# Nanobody variants against a galactitol-specific phosphotransferase IIB component

A surface that mixes acidic side chains, hydrophobic residues and exposed backbone poses a chemical problem: a binder must cover the greasy parts while giving polar groups partners in place of water. Here that surface spans strands, helices and loops of the galactitol-specific phosphotransferase enzyme IIB component from Eubacteriaceae. All structures and binding outcomes below are computed predictions, not measurements.

Target sequence: MKTVLVACGAAVATSTVVAKKIEKIASENGVELKTVQAKASEVAQKAAEIKPDIIVCTCQLEGDVDIPVMNGRSFLTGINLQKTTGELLEILRG

Starting nanobody: DVQLVESGGGLVQPGGSLRLSCAASGFTSSLYSMGWFRQAPGKEREFIGAISWFGGITYYAISERGRFTISRDNSKNTLYLQMNSLRPEDTAVYYCAAFRSPAALRLREPEYDYWGQGTLVTVSS

Computed backbone of the complex, before any changes:
Amino acid sequence: MKTVLVACGAAVATSTVVAKKIEKIASENGVELKTVQAKASEVAQKAAEIKPDIIVCTCQLEGDVDIPVMNGRSFLTGINLQKTTGELLEILRG
Amino acid sequence: DVQLVESGGGLVQPGGSLRLSCAASGFTSSLYSMGWFRQAPGKEREFIGAISWFGGITYYAISERGRFTISRDNSKNTLYLQMNSLRPEDTAVYYCAAFRSPAALRLREPEYDYWGQGTLVTVSS
Repeated sequence: MKTVLVACGAAVATSTVVAKKIEKIASENGVELKTVQAKASEVAQKAAEIKPDIIVCTCQLEGDVDIPVMNGRSFLTGINLQKTTGELLEILRG
Repeated sequence: DVQLVESGGGLVQPGGSLRLSCAASGFTSSLYSMGWFRQAPGKEREFIGAISWFGGITYYAISERGRFTISRDNSKNTLYLQMNSLRPEDTAVYYCAAFRSPAALRLREPEYDYWGQGTLVTVSS
């Protein structure tokens, strides 16, 4: 089971939208995962605590992270969504 | 059949910037994630960072965060490394590498399938 840390700017509602889309994508593709949400300012500390497999972020991160970062804007805009989804699923299955 | 050729290296003063290019050919049957490495004199090859085929996923070694940016332009089959705020410690031969997976990023030299010949960057006053 993989863990995805979802981070957006100050608005909690945005990270919830992205997290729910990721959970739906995983469900539709038979992939088990867990999402954890954080504010951009908290991402480095949260990543160190939970050690997620990937960070999906719609904003610029504060601090250093030692985890791969995916640009999550596609989940909000729909632009390049298929390519982004494909890359996400490969990480989640791998 | 896959070939990677780095360019853009040279002499630059401390505090300067440089953009390296990696021209790729032969990606006819597979999608590749790509990475940058460097090797300073007398040291082992060091991982800098990696990027997925479509560019949606990146990963950088902690020591390079904030100064280096990896990007790619698949219409030109070219990988880039933008280096800012250069220091004498960045003097090294820089290599690009390719791994046969669109999204799996690899951090270790032996995991990569193809390598370029390298381009020398010298940071000196």

Numbering is sequential along each chain, with no antibody scheme. Initially, the binder's CDR2 lies along target Val69 to Asn71 and reaches the helix bearing Glu87. CDR3 meets target Glu90, and framework residues meet the loop around target Asp66. Each step modifies the incumbent, the best design so far.

## Step 1: F54K and Y59I

Together, F54K and Y59I give a large predicted loss. In the starting CDR2, Phe54 rests against target Lys83 and Glu87, while Tyr59 covers target Asp66, Ile67 and Pro68 and hydrogen-bonds to Asp66. The variant cannot be placed reliably. Removing both rings plausibly costs packing, but their shares cannot be separated. The start remains the incumbent.

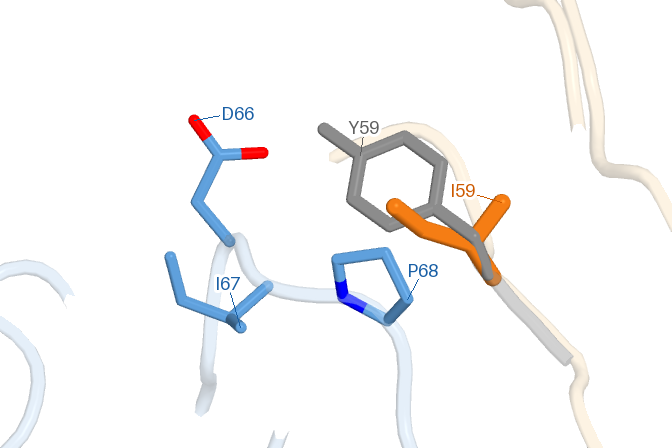
Y59I overlaid beside target Asp66, Ile67 and Pro68, with the old side chain gray, the new one orange and target residues blue. The close-ups each come from a single predicted structure, whose polar contacts are dashed; the description keeps to bonds found in a majority of the models.

## Step 2: G56F

With G56F in CDR2, computed binding goes up sharply. Gly56 offers only backbone hydrogen bonds, to target Asn71 and Glu87. Phe56 keeps the first and lays its ring against target Asn80, Lys83, Thr84 and Glu87. The gain probably comes from covering the carbon portions of these polar side chains. G56F is carried forward.

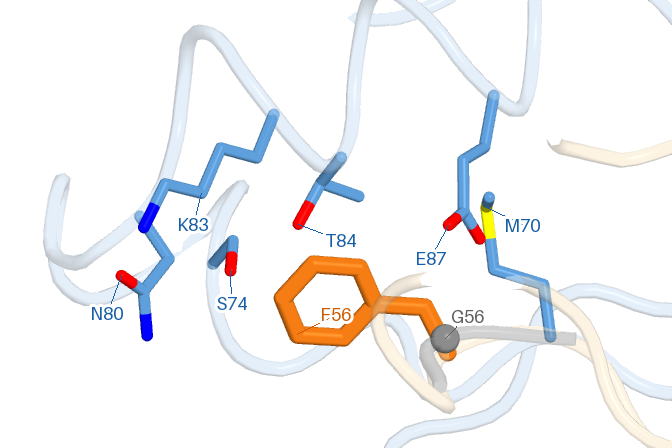
G56F among target Asn80, Lys83, Thr84 and Glu87.

## Step 3: I57R and A103R

The changes I57R and A103R make the modelled interaction much weaker. Binder Ile57 sits against target Ile54, Met70, Glu87 and Ile91, and Ala103 in CDR3 lies against target Glu87 and Glu90. Despite the nearby acids, the double arginine variant has no dependable pose. Burying charge among hydrophobic residues, or crowding the helix, could be responsible. Neither change is kept.

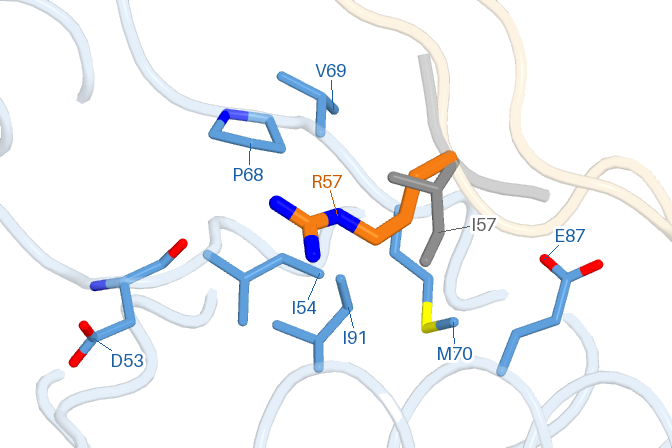
I57R overlaid near target Ile54, Met70, Glu87 and Ile91.

## Step 4: F54M and Y59P

Combining F54M with Y59P sends computed binding far down. The incumbent's rings at these positions cover target Lys83 and Glu87 and the Asp66 to Pro68 loop, and without them the binding geometry is uncertain. Methionine lacks a flat face and proline may distort CDR2, so either could contribute. The incumbent stands.

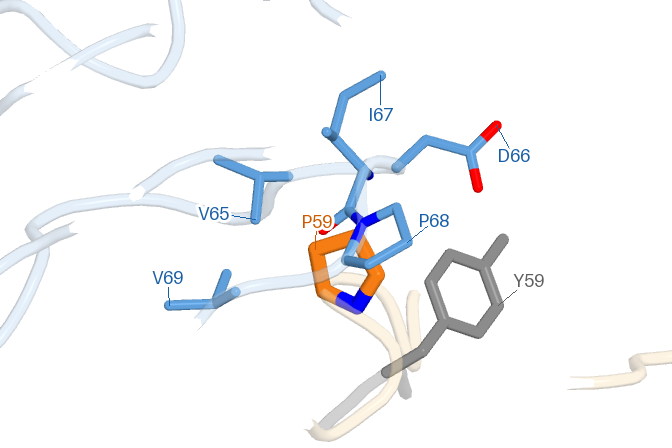
Y59P overlaid along target Val65 to Val69.

## Step 5: S52G and P102A

S52G with P102A produces a predicted loss. Binder Ser52 hydrogen-bonds to target Glu87, which glycine only grazes. In CDR3, Pro102 leans on target Glu90, whereas alanine just brushes Glu90 and Ile91. Binder Ala103 also loses its packing on Glu87. New contacts, from binder Trp53 to Glu90 and from the CDR2 backbone to Glu87, apparently fail to compensate. The pair is dropped.

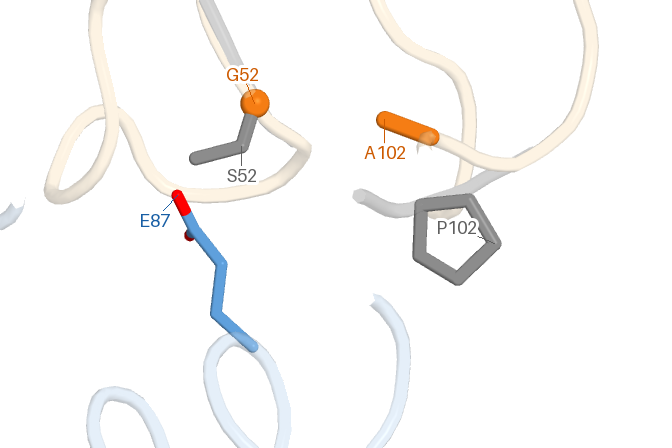
P102A and S52G in overlay, with target Glu87.

## Step 6: T58Y

T58Y alone brings a large predicted loss. Thr58 in CDR2 makes a backbone-to-backbone hydrogen bond with target Val69. The variant docks differently, with Tyr58 against target Leu61 and Val65 and hydrogen-bonded to the backbone of Gly63 and Val65. The bulky ring may be incompatible with the original strand pairing, even though that bond uses no side-chain atoms. Thr58 stays.

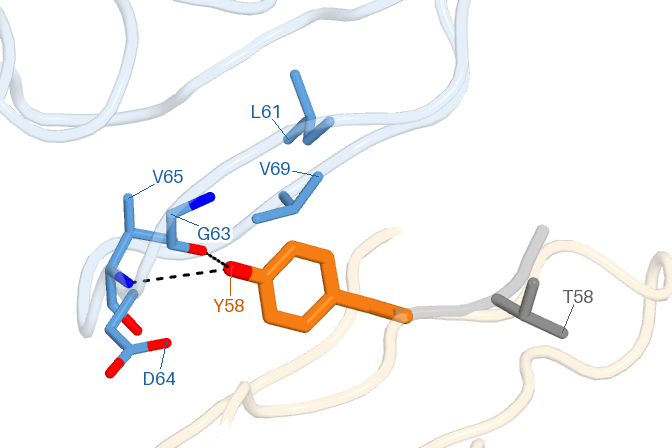
T58Y in overlay, with target Leu61, Gly63, Val65 and Val69.

## Step 7: I57F

After I57F, the modelled interaction is far weaker. Phenylalanine keeps contact with target Met70 and adds Val69, but gives up Ile54, Glu87 and Ile91. Binder Ala103 also loses its backbone hydrogen bond to target Glu90. Hydrophobicity alone seems insufficient: a rigid ring probably cannot settle where the smaller, branched isoleucine does. The change is discarded.

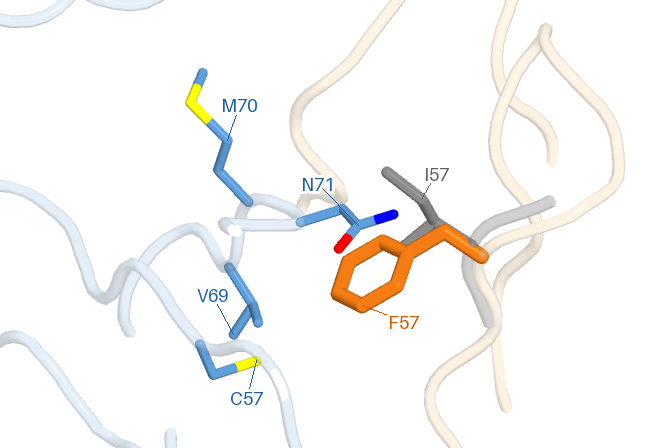
I57F in overlay, with target Val69, Met70 and Asn71.

## Step 8: F56I and I57L

Pairing F56I with I57L lowers computed binding steeply. Binder Ile56 keeps the backbone bond to target Asn71 and the helix contacts, but trades Asn80 for packing on Met70 and Asn71. Binder Leu57 retains target Ile54, Met70 and Ile91, exchanging Glu87 for Pro68 and Val69. Contacts remain plentiful and do not readily explain so large a drop. The incumbent is unchanged.

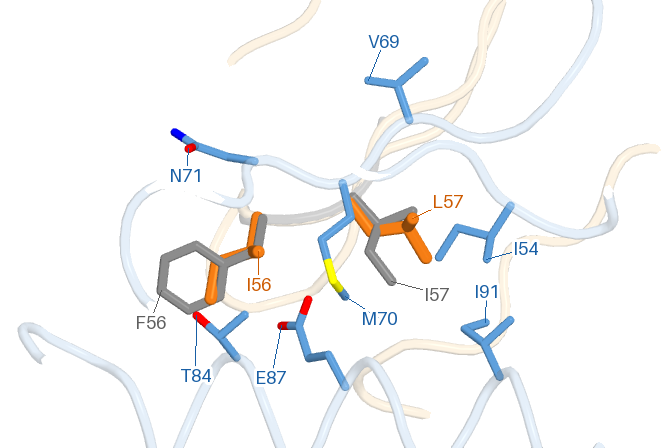
F56I and I57L with target Ile54, Met70, Asn71, Thr84, Glu87 and Ile91.

## Step 9: F54S

The single change F54S results in a large predicted loss. Serine keeps the backbone hydrogen bond to target Glu87 and adds one from its hydroxyl, but the ring's packing on Lys83 and Glu87 disappears. Binder Phe56 loses its packing on those residues too, suggesting that the two rings support each other. Serine is not retained.

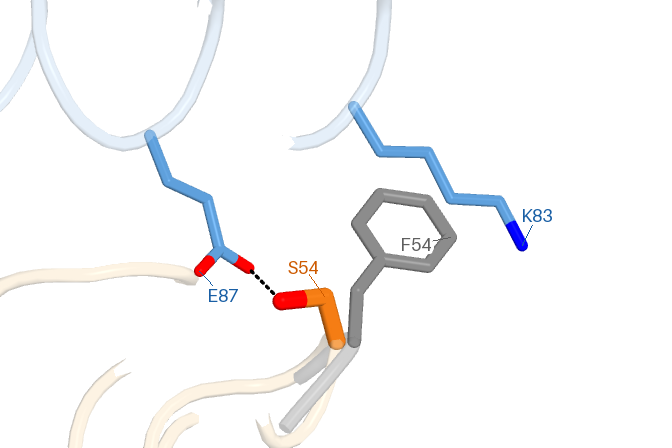
F54S beside target Lys83 and Glu87.

## Step 10: F54W and F99S

With F54W and F99S, the modelled interaction gets stronger. Trp54 preserves the packing on target Lys83 and Glu87 and the backbone bond to Glu87. Position 99 in CDR3 has no persistent target contact before or after. Elsewhere, binder Phe56 gains a backbone bond to Glu87 and Ile57 reaches target Pro68, while Ser101 loses its bond to target Glu90. The broader indole may cover the helix better, though an indirect effect of Ser99 is also possible. Both changes enter the incumbent.

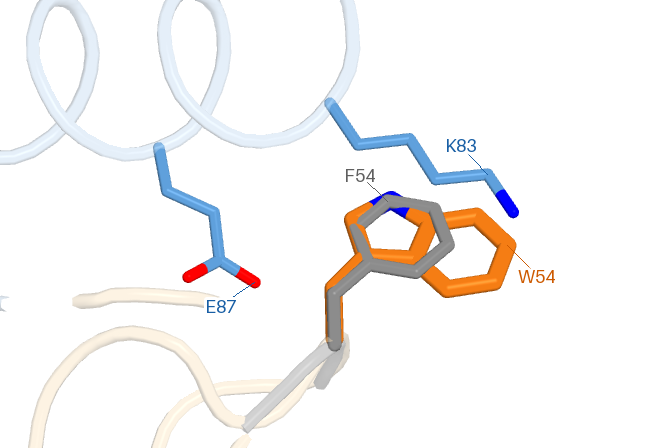
F54W beside target Lys83 and Glu87.

## Step 11: G55H and A103K

Introducing G55H and A103K causes a large predicted loss. In the incumbent, Gly55 only skims target Glu87, and Ala103 lightly touches target Glu87, Glu90 and Ile91. No trustworthy pose emerges for the variant. These positions may have little room beside the helix, or the CDR2 turn may need glycine's flexibility. Both small residues stay.

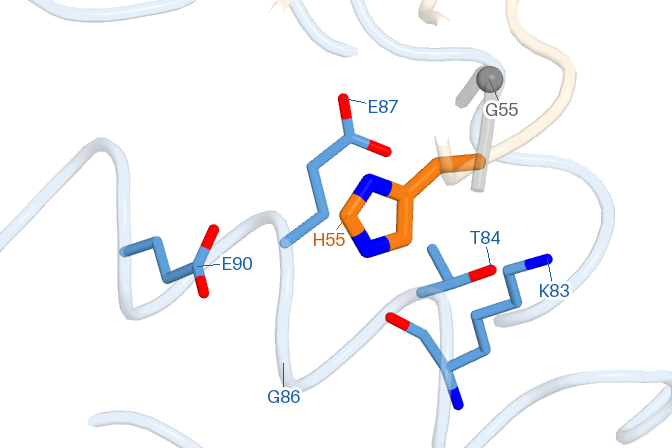
G55H near target Lys83, Thr84, Gly86, Glu87 and Glu90.

## Step 12: W54R

Under W54R, computed binding goes down. Arginine's long chain still lies against target Lys83 and Glu87, the backbone bond to Glu87 survives, and binder Ala103 gains contact with target Ile91. However, the new positive charge sits close to Lys83. That repulsion, along with the missing aromatic face, probably accounts for the decline. Trp54 is kept.

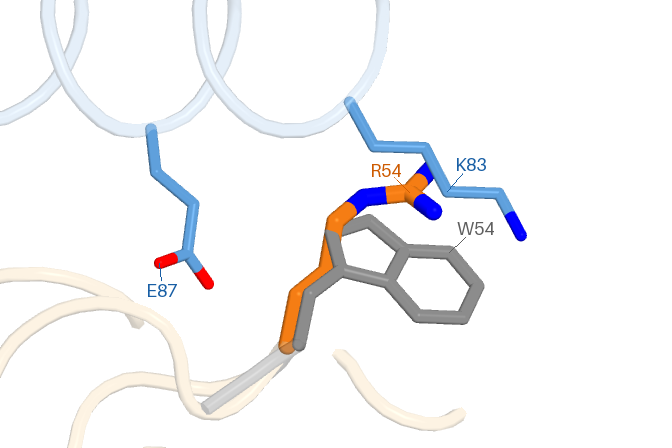
W54R beside target Lys83 and Glu87.

## Step 13: W54D

W54D puts the opposite charge at that position, and the modelled interaction becomes much weaker. The binder shifts to another pose, where Asp54 forms a salt bridge with target Arg73 in place of tryptophan's contacts with Lys83 and Glu87. Like serine, aspartate seems too short to cover that patch, which arginine can still reach. The incumbent holds.

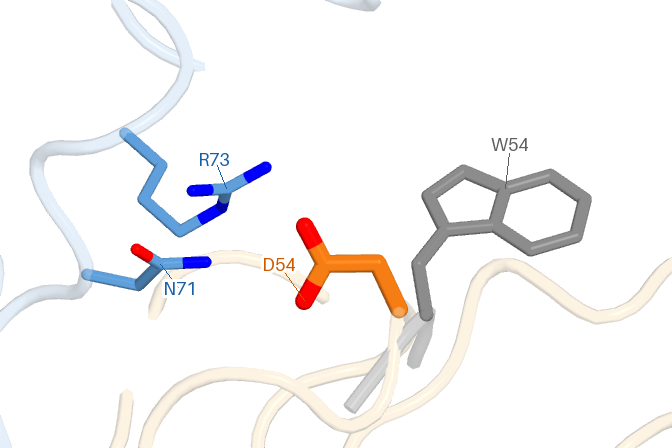
W54D in overlay, with target Asn71 and Arg73.

## Step 14: I57L

On its own, I57L gives a predicted loss. Leucine retains target Ile54, Met70 and Ile91 but loses Pro68 and Glu87. The two side chains are isomers, so the position of the branch appears to matter. The steeper fall in step 8 suggests that F56I also contributed there, although the backgrounds differ. Ile57 remains.

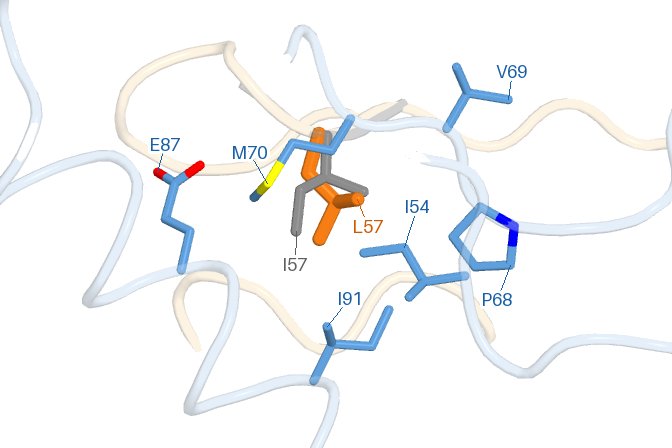
I57L among target Ile54, Pro68, Met70, Glu87 and Ile91.

## Step 15: L107R and P110S

The CDR3 changes L107R and P110S raise computed binding. Neither original residue contacts the target consistently, nor does Ser110, but Arg107 forms a salt bridge with target Asp66. Binder framework residue Ile62 gains packing on target Asp64, Val65 and Asp66, while Phe56 loses its backbone bond to target Glu87. Charge pairing with this acidic loop is a plausible cause, though removing proline could also help CDR3 adjust. Both changes are carried forward.

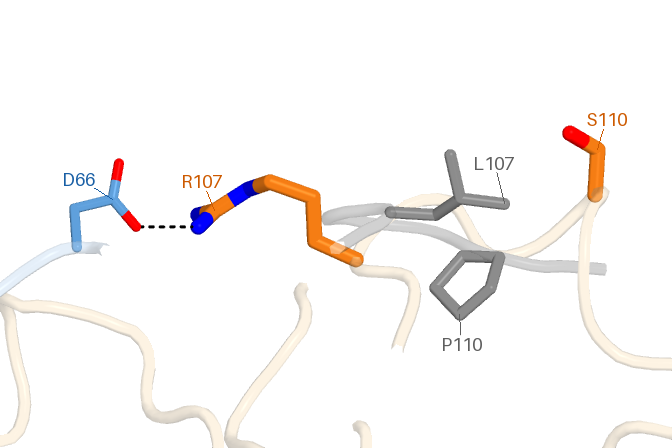
L107R and P110S, with target Asp66.

## Step 16: F56P and T58G

F56P together with T58G leads to a large predicted loss. The incumbent uses these positions for backbone pairing with target Asn71 and Val69. In the variant's altered pose, Pro56 has no lasting target contact and Gly58 pairs with target Leu61. Proline lacks both an amide hydrogen and an aromatic ring, and glycine may loosen the strand, so either could upset the pairing. Neither is adopted.

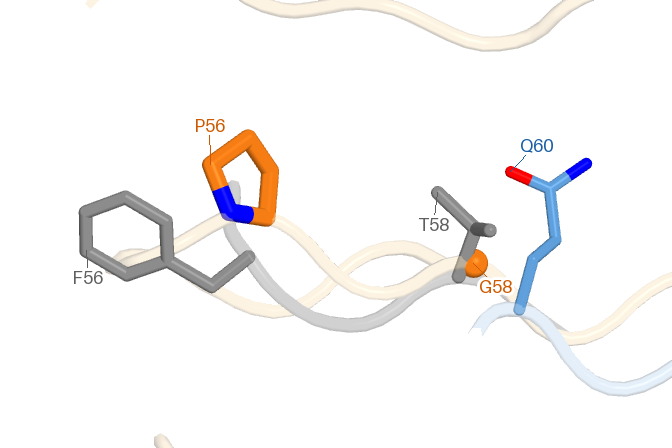
F56P and T58G in overlay, with target Gln60.

## The resulting design

The best design overall is the incumbent from step 15. It carries F54W, G56F, F99S, L107R and P110S, with a confidently modelled interface and a large predicted gain over the start.

Final sequence: DVQLVESGGGLVQPGGSLRLSCAASGFTSSLYSMGWFRQAPGKEREFIGAISWWGFITYYAISERGRFTISRDNSKNTLYLQMNSLRPEDTAVYYCAASRSPAALRRRESEYDYWGQGTLVTVSS

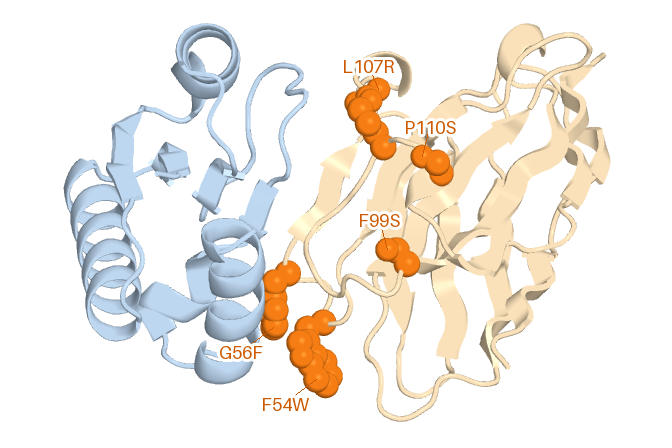
The whole final complex, with the target pale blue, the binder pale orange and side chains that differ from the start as orange spheres.

## What this target wants from a binder

The predictions favor an interface centered on CDR2, with the backbones of binder positions 56 and 58 paired to target Asn71 and Val69. Phenylalanine at 56, covering target Asn80, Lys83 and Thr84, is the one improvement traced to a single change. Position 54 favors an aromatic face against target Lys83 and Glu87. Between the paired positions, isoleucine at 57 suits the hydrophobic patch of target Ile54, Met70 and Ile91 better than leucine or phenylalanine.

Around this core, the favored design keeps Ser52 bonded to target Glu87, compact Pro102, Ala103 and Ala104 against target Glu90, and Tyr59, Ile62 and positively charged Arg107 at the target's Asp66 loop. Support for these is less direct, coming from paired changes or modelled contacts alone.

The predictions argue against short polar or charged residues at 54 and bulky rings at 57 or 58. Paired changes also caution against proline at 56 or 59 and long basic side chains at 57 or 103, even with target acids close by.